Mutating a minibinder against CheW

The target is the CheW protein from Ruminococcus: MADVYELLDNGGQLLTFTAGGEYYGFYILDVADIIEMPAFTVIPTAPPYVLGLMNHRGKAVPVMDLRLRLGLPKGDYDDRSCVIVIEVNTMQCGLAVDRVSDVENITTDMIARSPVDTGLVKGFVIRDGRPRIAILDPESVART

The starting binder is: SLLEIFEKIEEILDKLVKAEGDEEYERNFEKLAKIMGVSDPEEFRKIRKEFRKFIDEIIRDRRR

Predicted structure:
Amino acid sequence: MADVYELLDNGGQLLTFTAGGEYYGFYILDVADIIEMPAFTVIPTAPPYVLGLMNHRGKAVPVMDLRLRLGLPKGDYDDRSCVIVIEVNTMQCGLAVDRVSDVENITTDMIARSPVDTGLVKGFVIRDGRPRIAILDPESVART
Amino acid sequence: SLLEIFEKIEEILDKLVKAEGDEEYERNFEKLAKIMGVSDPEEFRKIRKEFRKFIDEIIRDRRR
Repeated sequence: MADVYELLDNGGQLLTFTAGGEYYGFYILDVADIIEMPAFTVIPTAPPYVLGLMNHRGKAVPVMDLRLRLGLPKGDYDDRSCVIVIEVNTMQCGLAVDRVSDVENITTDMIARSPVDTGLVKGFVIRDGRPRIAILDPESVART
Repeated sequence: SLLEIFEKIEEILDKLVKAEGDEEYERNFEKLAKIMGVSDPEEFRKIRKEFRKFIDEIIRDRRR
């Protein structure tokens, strides 16, 4: 299993994307797929940030709205919105995001670690003249 | 958490996909509905229909 702390310690490739006008990223080794917005089958009584289940290549995969998961205002998705499928241990889950951007090569000199170890964001990519990128931990996003 | 809830559901979803005949499917769907906390008959009927469609789509994709 890929570990967000491996990226923080050593650098590597980060998939970048947006939610609610802010930039986020996952260590590329945690990303299984990027797909167009699918139809969802509702899971009754799931938390409000859960969009439902999707069929991904013959597997039922739960999908959440990243804006709502982060406590941001709800928004509409359009034809440029995507689901990022991430791996967490032996399971997959999807995250609906506003826009997927690029895979960026990140070195440790660009990384500022989060001062607390209990949040969904474990660090930030900081580069002169560019917006910061919040580095998300897939396990924290999916399990907390 | 989402994944903890989904882990419980996933086993039953697999049984729905693999069910041989309507009786086996319905028994497992009733278990799924209970885990999801569905007690209202109108809601149960609606969700049964939606999940049947979902499961049929999964079966179709697995044949490819």

Every structure and binding outcome here is predicted from modeled complexes, not measured.

The first round tries F6L + R45E. Binder Phe6, on helix 1, rests against target Leu53, Ala60, Pro62 and Met91; binder Arg45, on helix 3, has no steady contact. Is the predicted effect on affinity positive, negative, or null? Strongly negative, so the start remains the working design. Leu6 keeps only target Pro62 and Met91, and Glu45 makes no lasting contact. Losing the ring is the likelier cause, though neither mutation is tested alone.

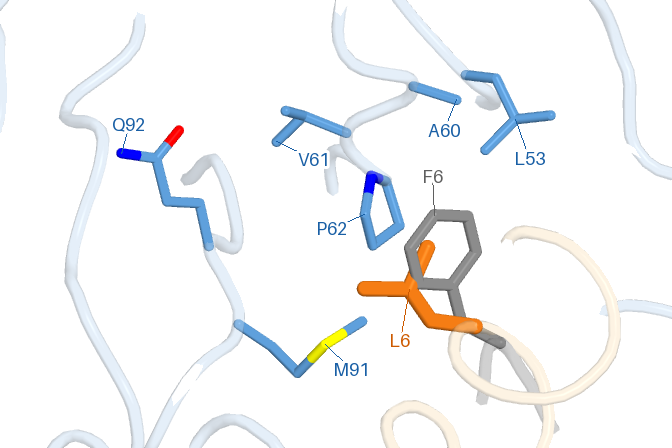
F6L, with the old side chain gray, the new one orange, and target residues including Leu53, Ala60, Pro62 and Met91 blue. Each close-up shows one of several predicted models, with close polar atoms joined by dashes; a bond that most other predictions lack is treated as absent in the text.

E4D + F6W enlarges that same ring and shortens binder Glu4, which lies off the interface. Is it expected to increase affinity? No; a large decrease is expected. Trp6 reaches target Ile43 but loses Ala60, while Asp4 stays clear. The bulkier indole may fit this hydrophobic patch poorly.

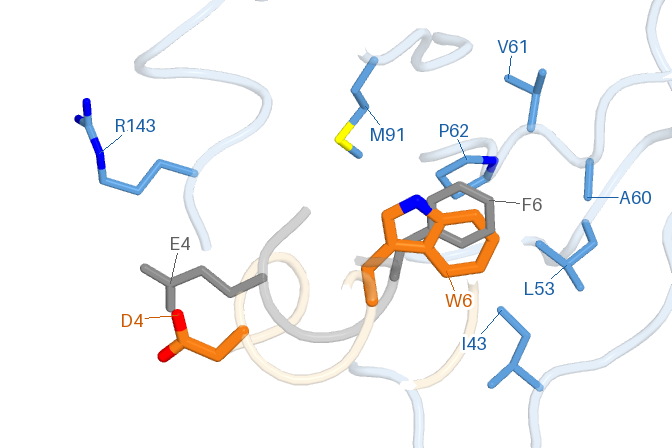
E4D + F6W, with target Ile43, Leu53, Pro62 and Met91.

Binder Leu3 contacts target Ala142 and Arg143, and binder Phe51, on helix 3, contacts target Thr41 and Leu53. Does L3Q + F51T affect binding? It seems to: predicted binding weakens greatly. The binder cannot be placed reliably, plausibly because two hydrophobic contacts turn polar at once.

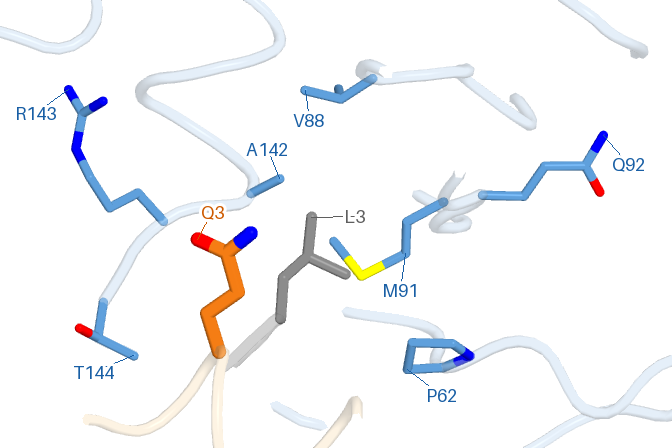
L3Q, with target Val88, Met91, Ala142 and Arg143.

On helix 3, binder Glu50 grazes target Thr41, while binder Arg62 lies against target Gly58 and hydrogen-bonds to its backbone. Say we introduce E50Q + R62V: gain, loss, or no real change? A predicted loss. Gln50 has no steady contact, and Val62 still meets Gly58 but cannot form the hydrogen bond, which may explain the decline.

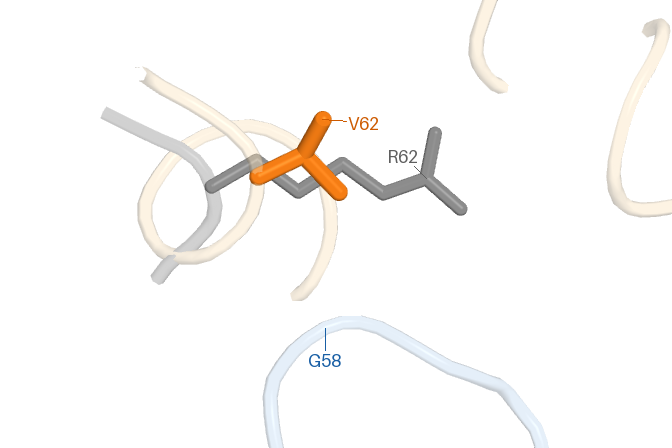
R62V beside target Gly58.

G37N + R62T changes that arginine along with binder Gly37, a loop residue skimming target Thr45. How does it fare against the working design? It is predicted to fare far worse. Asn37 still skims Thr45, while Thr62 loses the hydrogen bond and most contact with target Gly58. The loop may also miss glycine's flexibility.

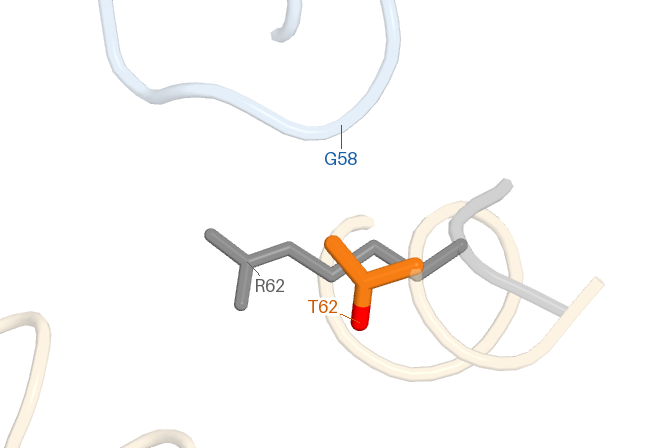
R62T beside target Gly58.

F51Y adds a hydroxyl to the binder ring lying on target Thr41 and Leu53. Is the predicted effect on affinity positive, negative, or null? Positive, and F51Y joins the working design. Tyr51 keeps both contacts and hydrogen-bonds to the backbone of target Val42, apparently adding a polar anchor at no cost in packing.

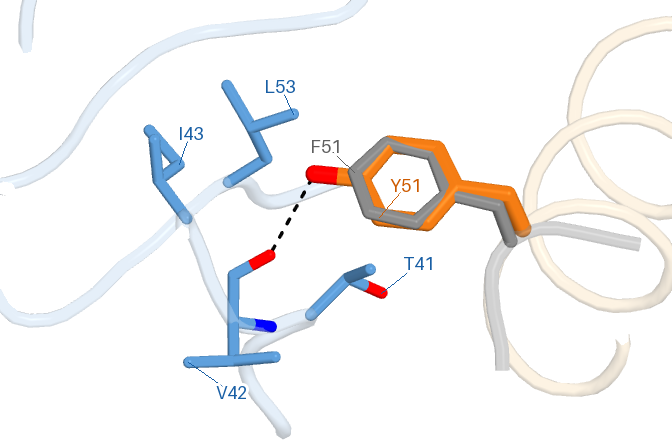
F51Y, with target Thr41, Val42, Ile43 and Leu53.

Binder Glu10, on helix 1, only brushes target Lys59 and Met91. Is E10V expected to increase affinity? No; little change is expected, and it is not kept. Val10 lightly touches target Ala60, Pro62 and Met91, probably too loosely to matter. New contacts from binder Leu2 and Leu13 bring no evident benefit.

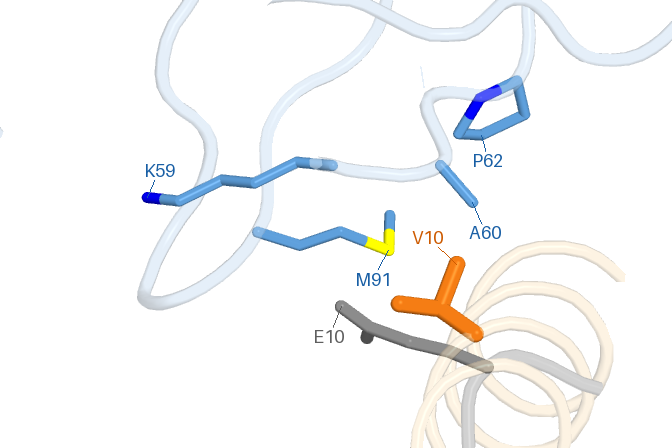
E10V, with target Lys59, Ala60, Pro62 and Met91.

In the working design, binder Leu3 leans on target Ala142. Does L3W affect predicted binding? It doesn't appear to, so leucine stays. Trp3 spreads over target Val88 and Met91 as well as Ala142; the contacts do not explain why this wider coverage earns nothing.

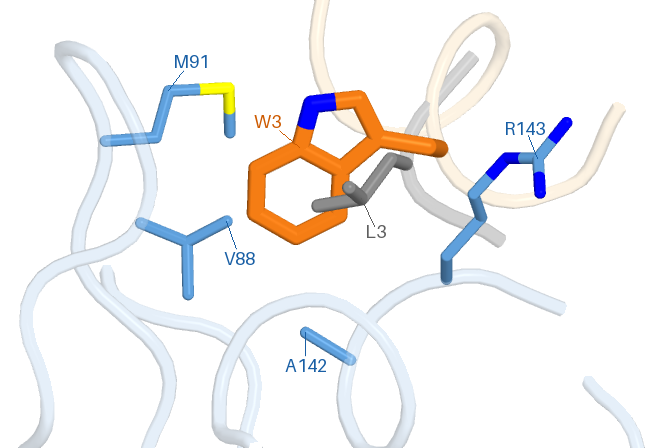
L3W, with target Val88, Met91, Ala142 and Arg143.

Binder Phe54, on helix 3, covers target Thr41, Leu53, Met54, Asn55 and Ala60, and binder Glu57 just reaches that Asn55. Say we introduce F54Y + E57K: gain, loss, or no real change? A large predicted loss. Tyr54 keeps the ring's contacts and hydrogen-bonds to the backbone of target Met54, Lys57 stays peripheral, and binder Ile58 loses target Ala60. Burying a hydroxyl or reversing a charge could be costly, but the contacts do not settle it.

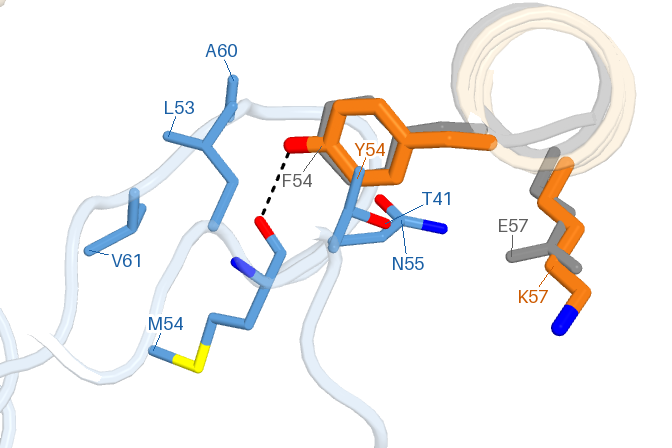
F54Y + E57K, with target Thr41, Leu53, Met54, Asn55 and Ala60.

Y51K replaces the binder tyrosine that sits on target Thr41 and Leu53 and bonds to Val42. How does this variant fare? Far worse, by prediction, with no dependable binding geometry. A flexible, charged lysine probably cannot stand in for a flat ring, in line with the earlier round containing Thr51.

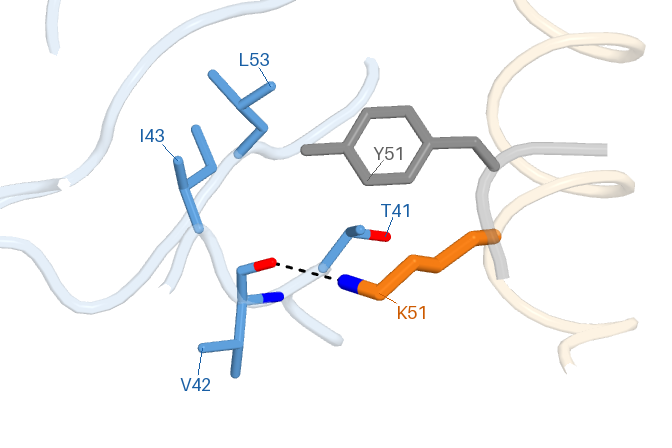
Y51K, with target Thr41, Val42, Ile43 and Leu53.

Binder Leu2, at the start of helix 1, touches target Val50 and Met64. Is the predicted effect of L2F on affinity positive, negative, or null? Essentially null, and it is set aside. Phe2 meets target Ile43, Pro47, Val50, Pro62 and Thr144, with a backbone hydrogen bond to the last, but leaves Met64. Broader contact here seems insufficient.

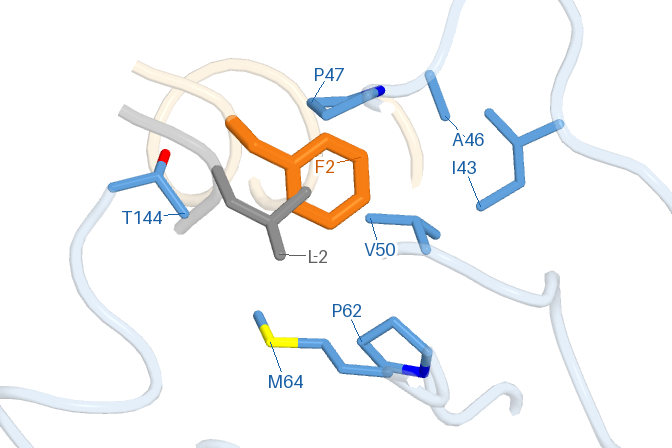
L2F, with target Ile43, Pro47, Val50, Pro62 and Thr144.

L2F + L3W replaces both binder leucines, which between them touch target Val50, Met64 and Ala142. Is it expected to increase affinity? Yes, an increase is expected, and both mutations are carried forward. Phe2 contacts target Ile43, Ala46, Pro47, Val50 and Pro62, while Trp3 contacts target Val88, Met91, Cys93, Ala142 and Arg143. Since neither helps alone, the neighboring rings may seat each other on this largely nonpolar surface.

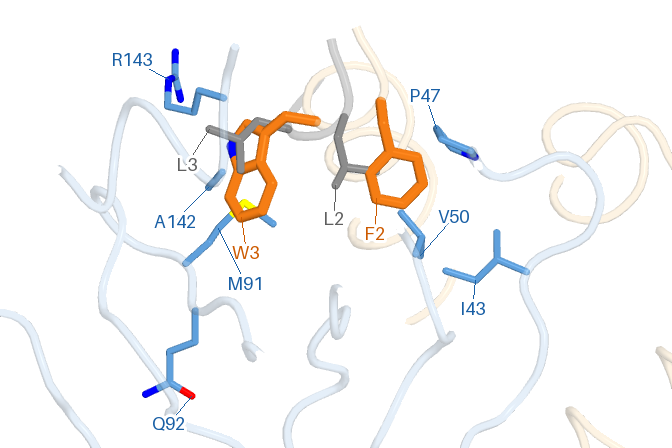
L2F + L3W, with target Ile43, Pro47, Val50, Met91, Ala142 and Arg143.

Binder Ile9, on helix 1, hardly reaches target Ile43, and binder Ile58, on helix 3, rests on target Asn55, Gly58 and Ala60. Does I9M + I58V affect binding? It seems to: predicted binding improves, and the working design takes both. Met9 settles against Ile43, Val58 gives up only Ala60, and binder Phe2 gains target Met64. Methionine's longer reach is a plausible reason, though the two mutations are not separated.

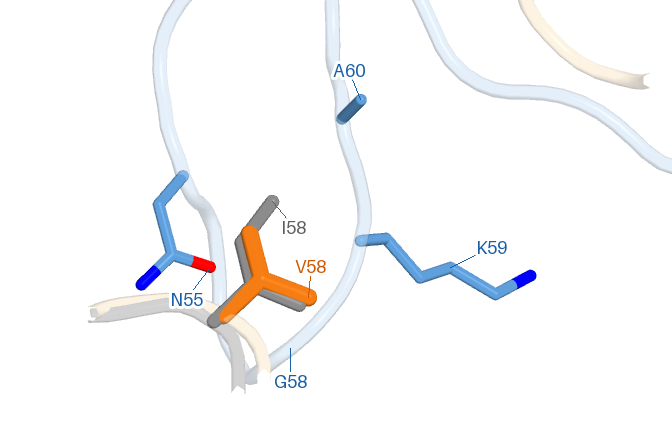
I58V, with target Asn55, Gly58, Lys59 and Ala60.

Binder Phe6 now lies on target Leu53, Pro62 and Met91, and binder Met9 on target Ile43. Say we introduce F6M + M9Y: gain, loss, or no real change? A large predicted loss. Met6 holds only Ile43 and Pro62, Tyr9 takes Ile43 and Leu53, and binder Glu7 loses its salt bridge to target Arg143. Binder Phe2 and Trp3 also shed contacts, suggesting that relocating the ring unsettles helix 1.

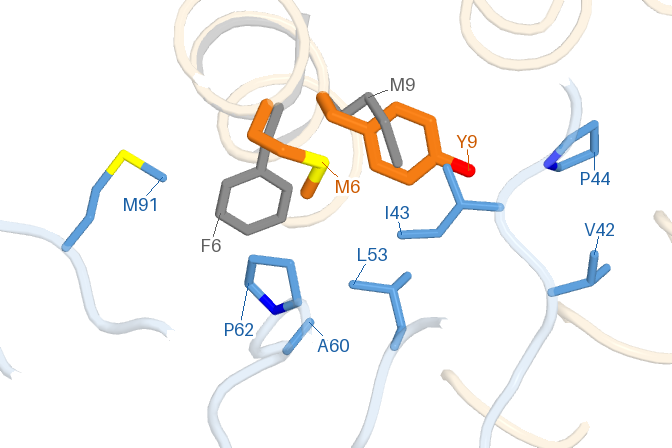
F6M + M9Y, with target Ile43, Leu53, Pro62 and Met91.

M9I + G37S alters the binder methionine on target Ile43 and the loop glycine near target Thr45. How does it compare with the working design? It is predicted to fare far worse. Ile9 leaves Ile43 and merely brushes target Leu53 and Ala60, Ser37 skims target Pro44 and Thr45, and binder Phe2 and Trp3 lose some packing. Shorter reach, a less flexible loop, or both may be responsible.

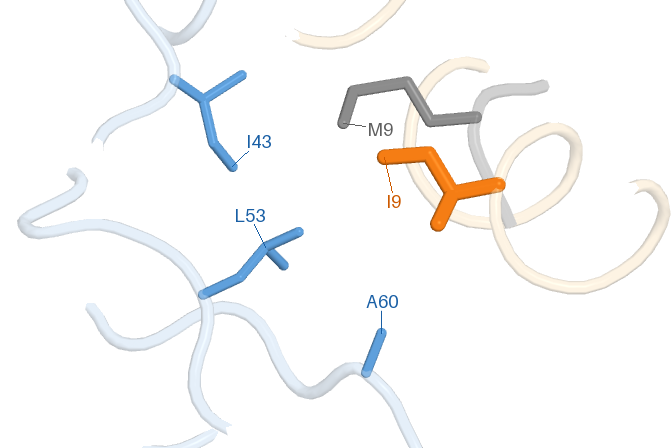
M9I, with target Ile43, Leu53 and Ala60.

F54L removes the binder ring spanning target Thr41, Leu53, Met54, Asn55 and Ala60. Is the predicted effect on affinity positive, negative, or null? Roughly null, and phenylalanine stays. Leu54 retains target Thr41, Leu53 and Asn55, so a smaller hydrophobic side chain apparently supplies enough packing.

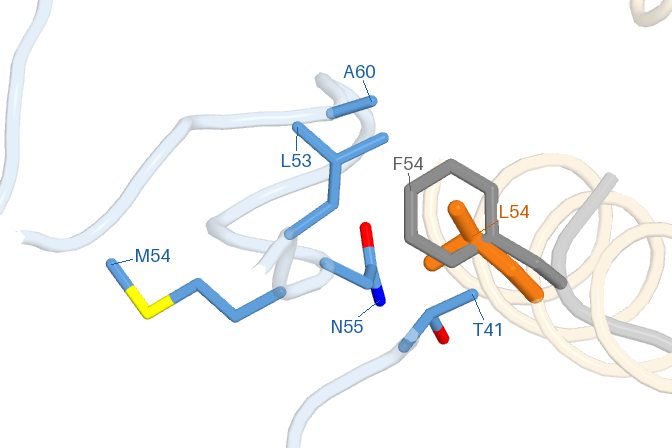
F54L, with target Thr41, Leu53, Met54, Asn55 and Ala60.

Binder Phe2 nestles among target Ile43, Ala46, Pro47, Val50, Pro62 and Met64, and binder Asp61 hydrogen-bonds to target Asn55. Is F2L + D61G expected to increase affinity? No; a large decrease is expected. Leu2 touches only target Pro47 and Tyr49, Gly61 loses the bond, and binder Glu7 loses its salt bridge. Both ends of the interface probably suffer, and glycine may also loosen helix 3.

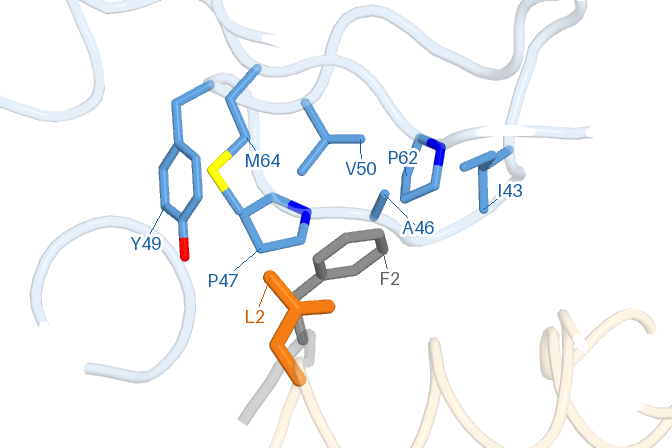
F2L, with target Ile43, Pro47, Tyr49, Val50 and Pro62.

Binder Glu50 makes glancing contact with target Thr41 and Val42. Does E50R affect predicted binding? It doesn't appear to, and it is not adopted. Arg50 only grazes Val42, suggesting that charge matters little at this edge.

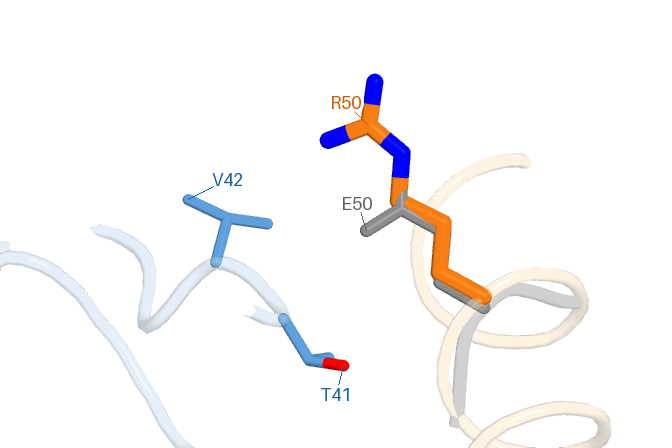
E50R, with target Thr41 and Val42.

Say we shorten that same glutamate with E50D: gain, loss, or no real change? No real change is predicted, so Glu50 stays. Asp50 just brushes target Thr41, again probably too peripheral to count.

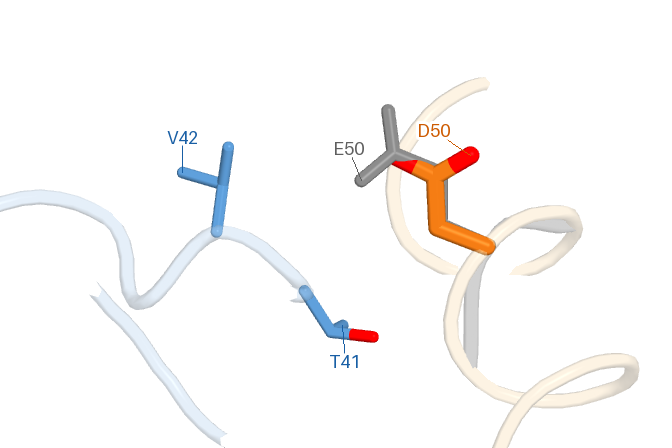
E50D, with target Thr41 and Val42.

The best design overall carries L2F + L3W + I9M + F51Y + I58V, has a confidently modeled interface, and is predicted to bind far better than the start: SFWEIFEKMEEILDKLVKAEGDEEYERNFEKLAKIMGVSDPEEFRKIRKEYRKFIDEVIRDRRR

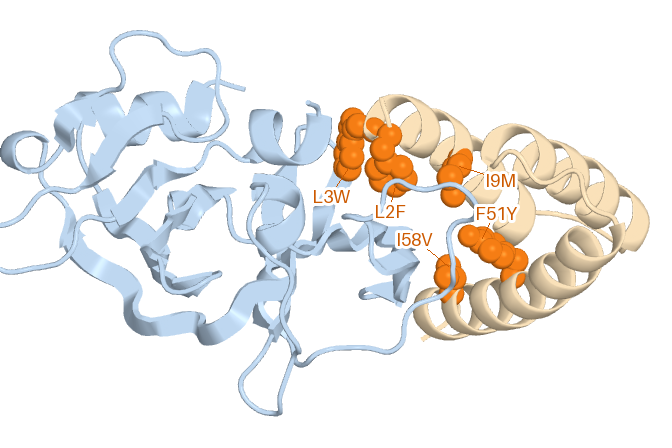
The final complex, with the target pale blue, the binder pale orange, and side chains that differ from the start as orange spheres.

The predictions favor a binder whose helix 1 covers the target's nonpolar surface around Ile43, Val50, Pro62 and Met91. That means binder Phe2 and Trp3 together, phenylalanine at 6, and probably methionine at 9, which arrives alongside Val58. On helix 3 they favor tyrosine at 51, combining ring packing with a bond to the target's Val42 backbone, and a hydrophobic residue at 54, either phenylalanine or leucine. Binder Met36, Val38 and Ile47 gather around target Pro44, though no round varies them.

The favored design also keeps polar links from binder Glu7, Asp61 and Arg62 to target Arg143, Asn55 and Gly58, respectively, while binder positions 10 and 50 tolerate the changes tried. The clearest thing to avoid is losing the ring at 51. On the less certain evidence of paired mutations, the predictions also disfavor replacing binder Phe6, Gly37, Asp61 or Arg62, or combining tyrosine at 54 with lysine at 57.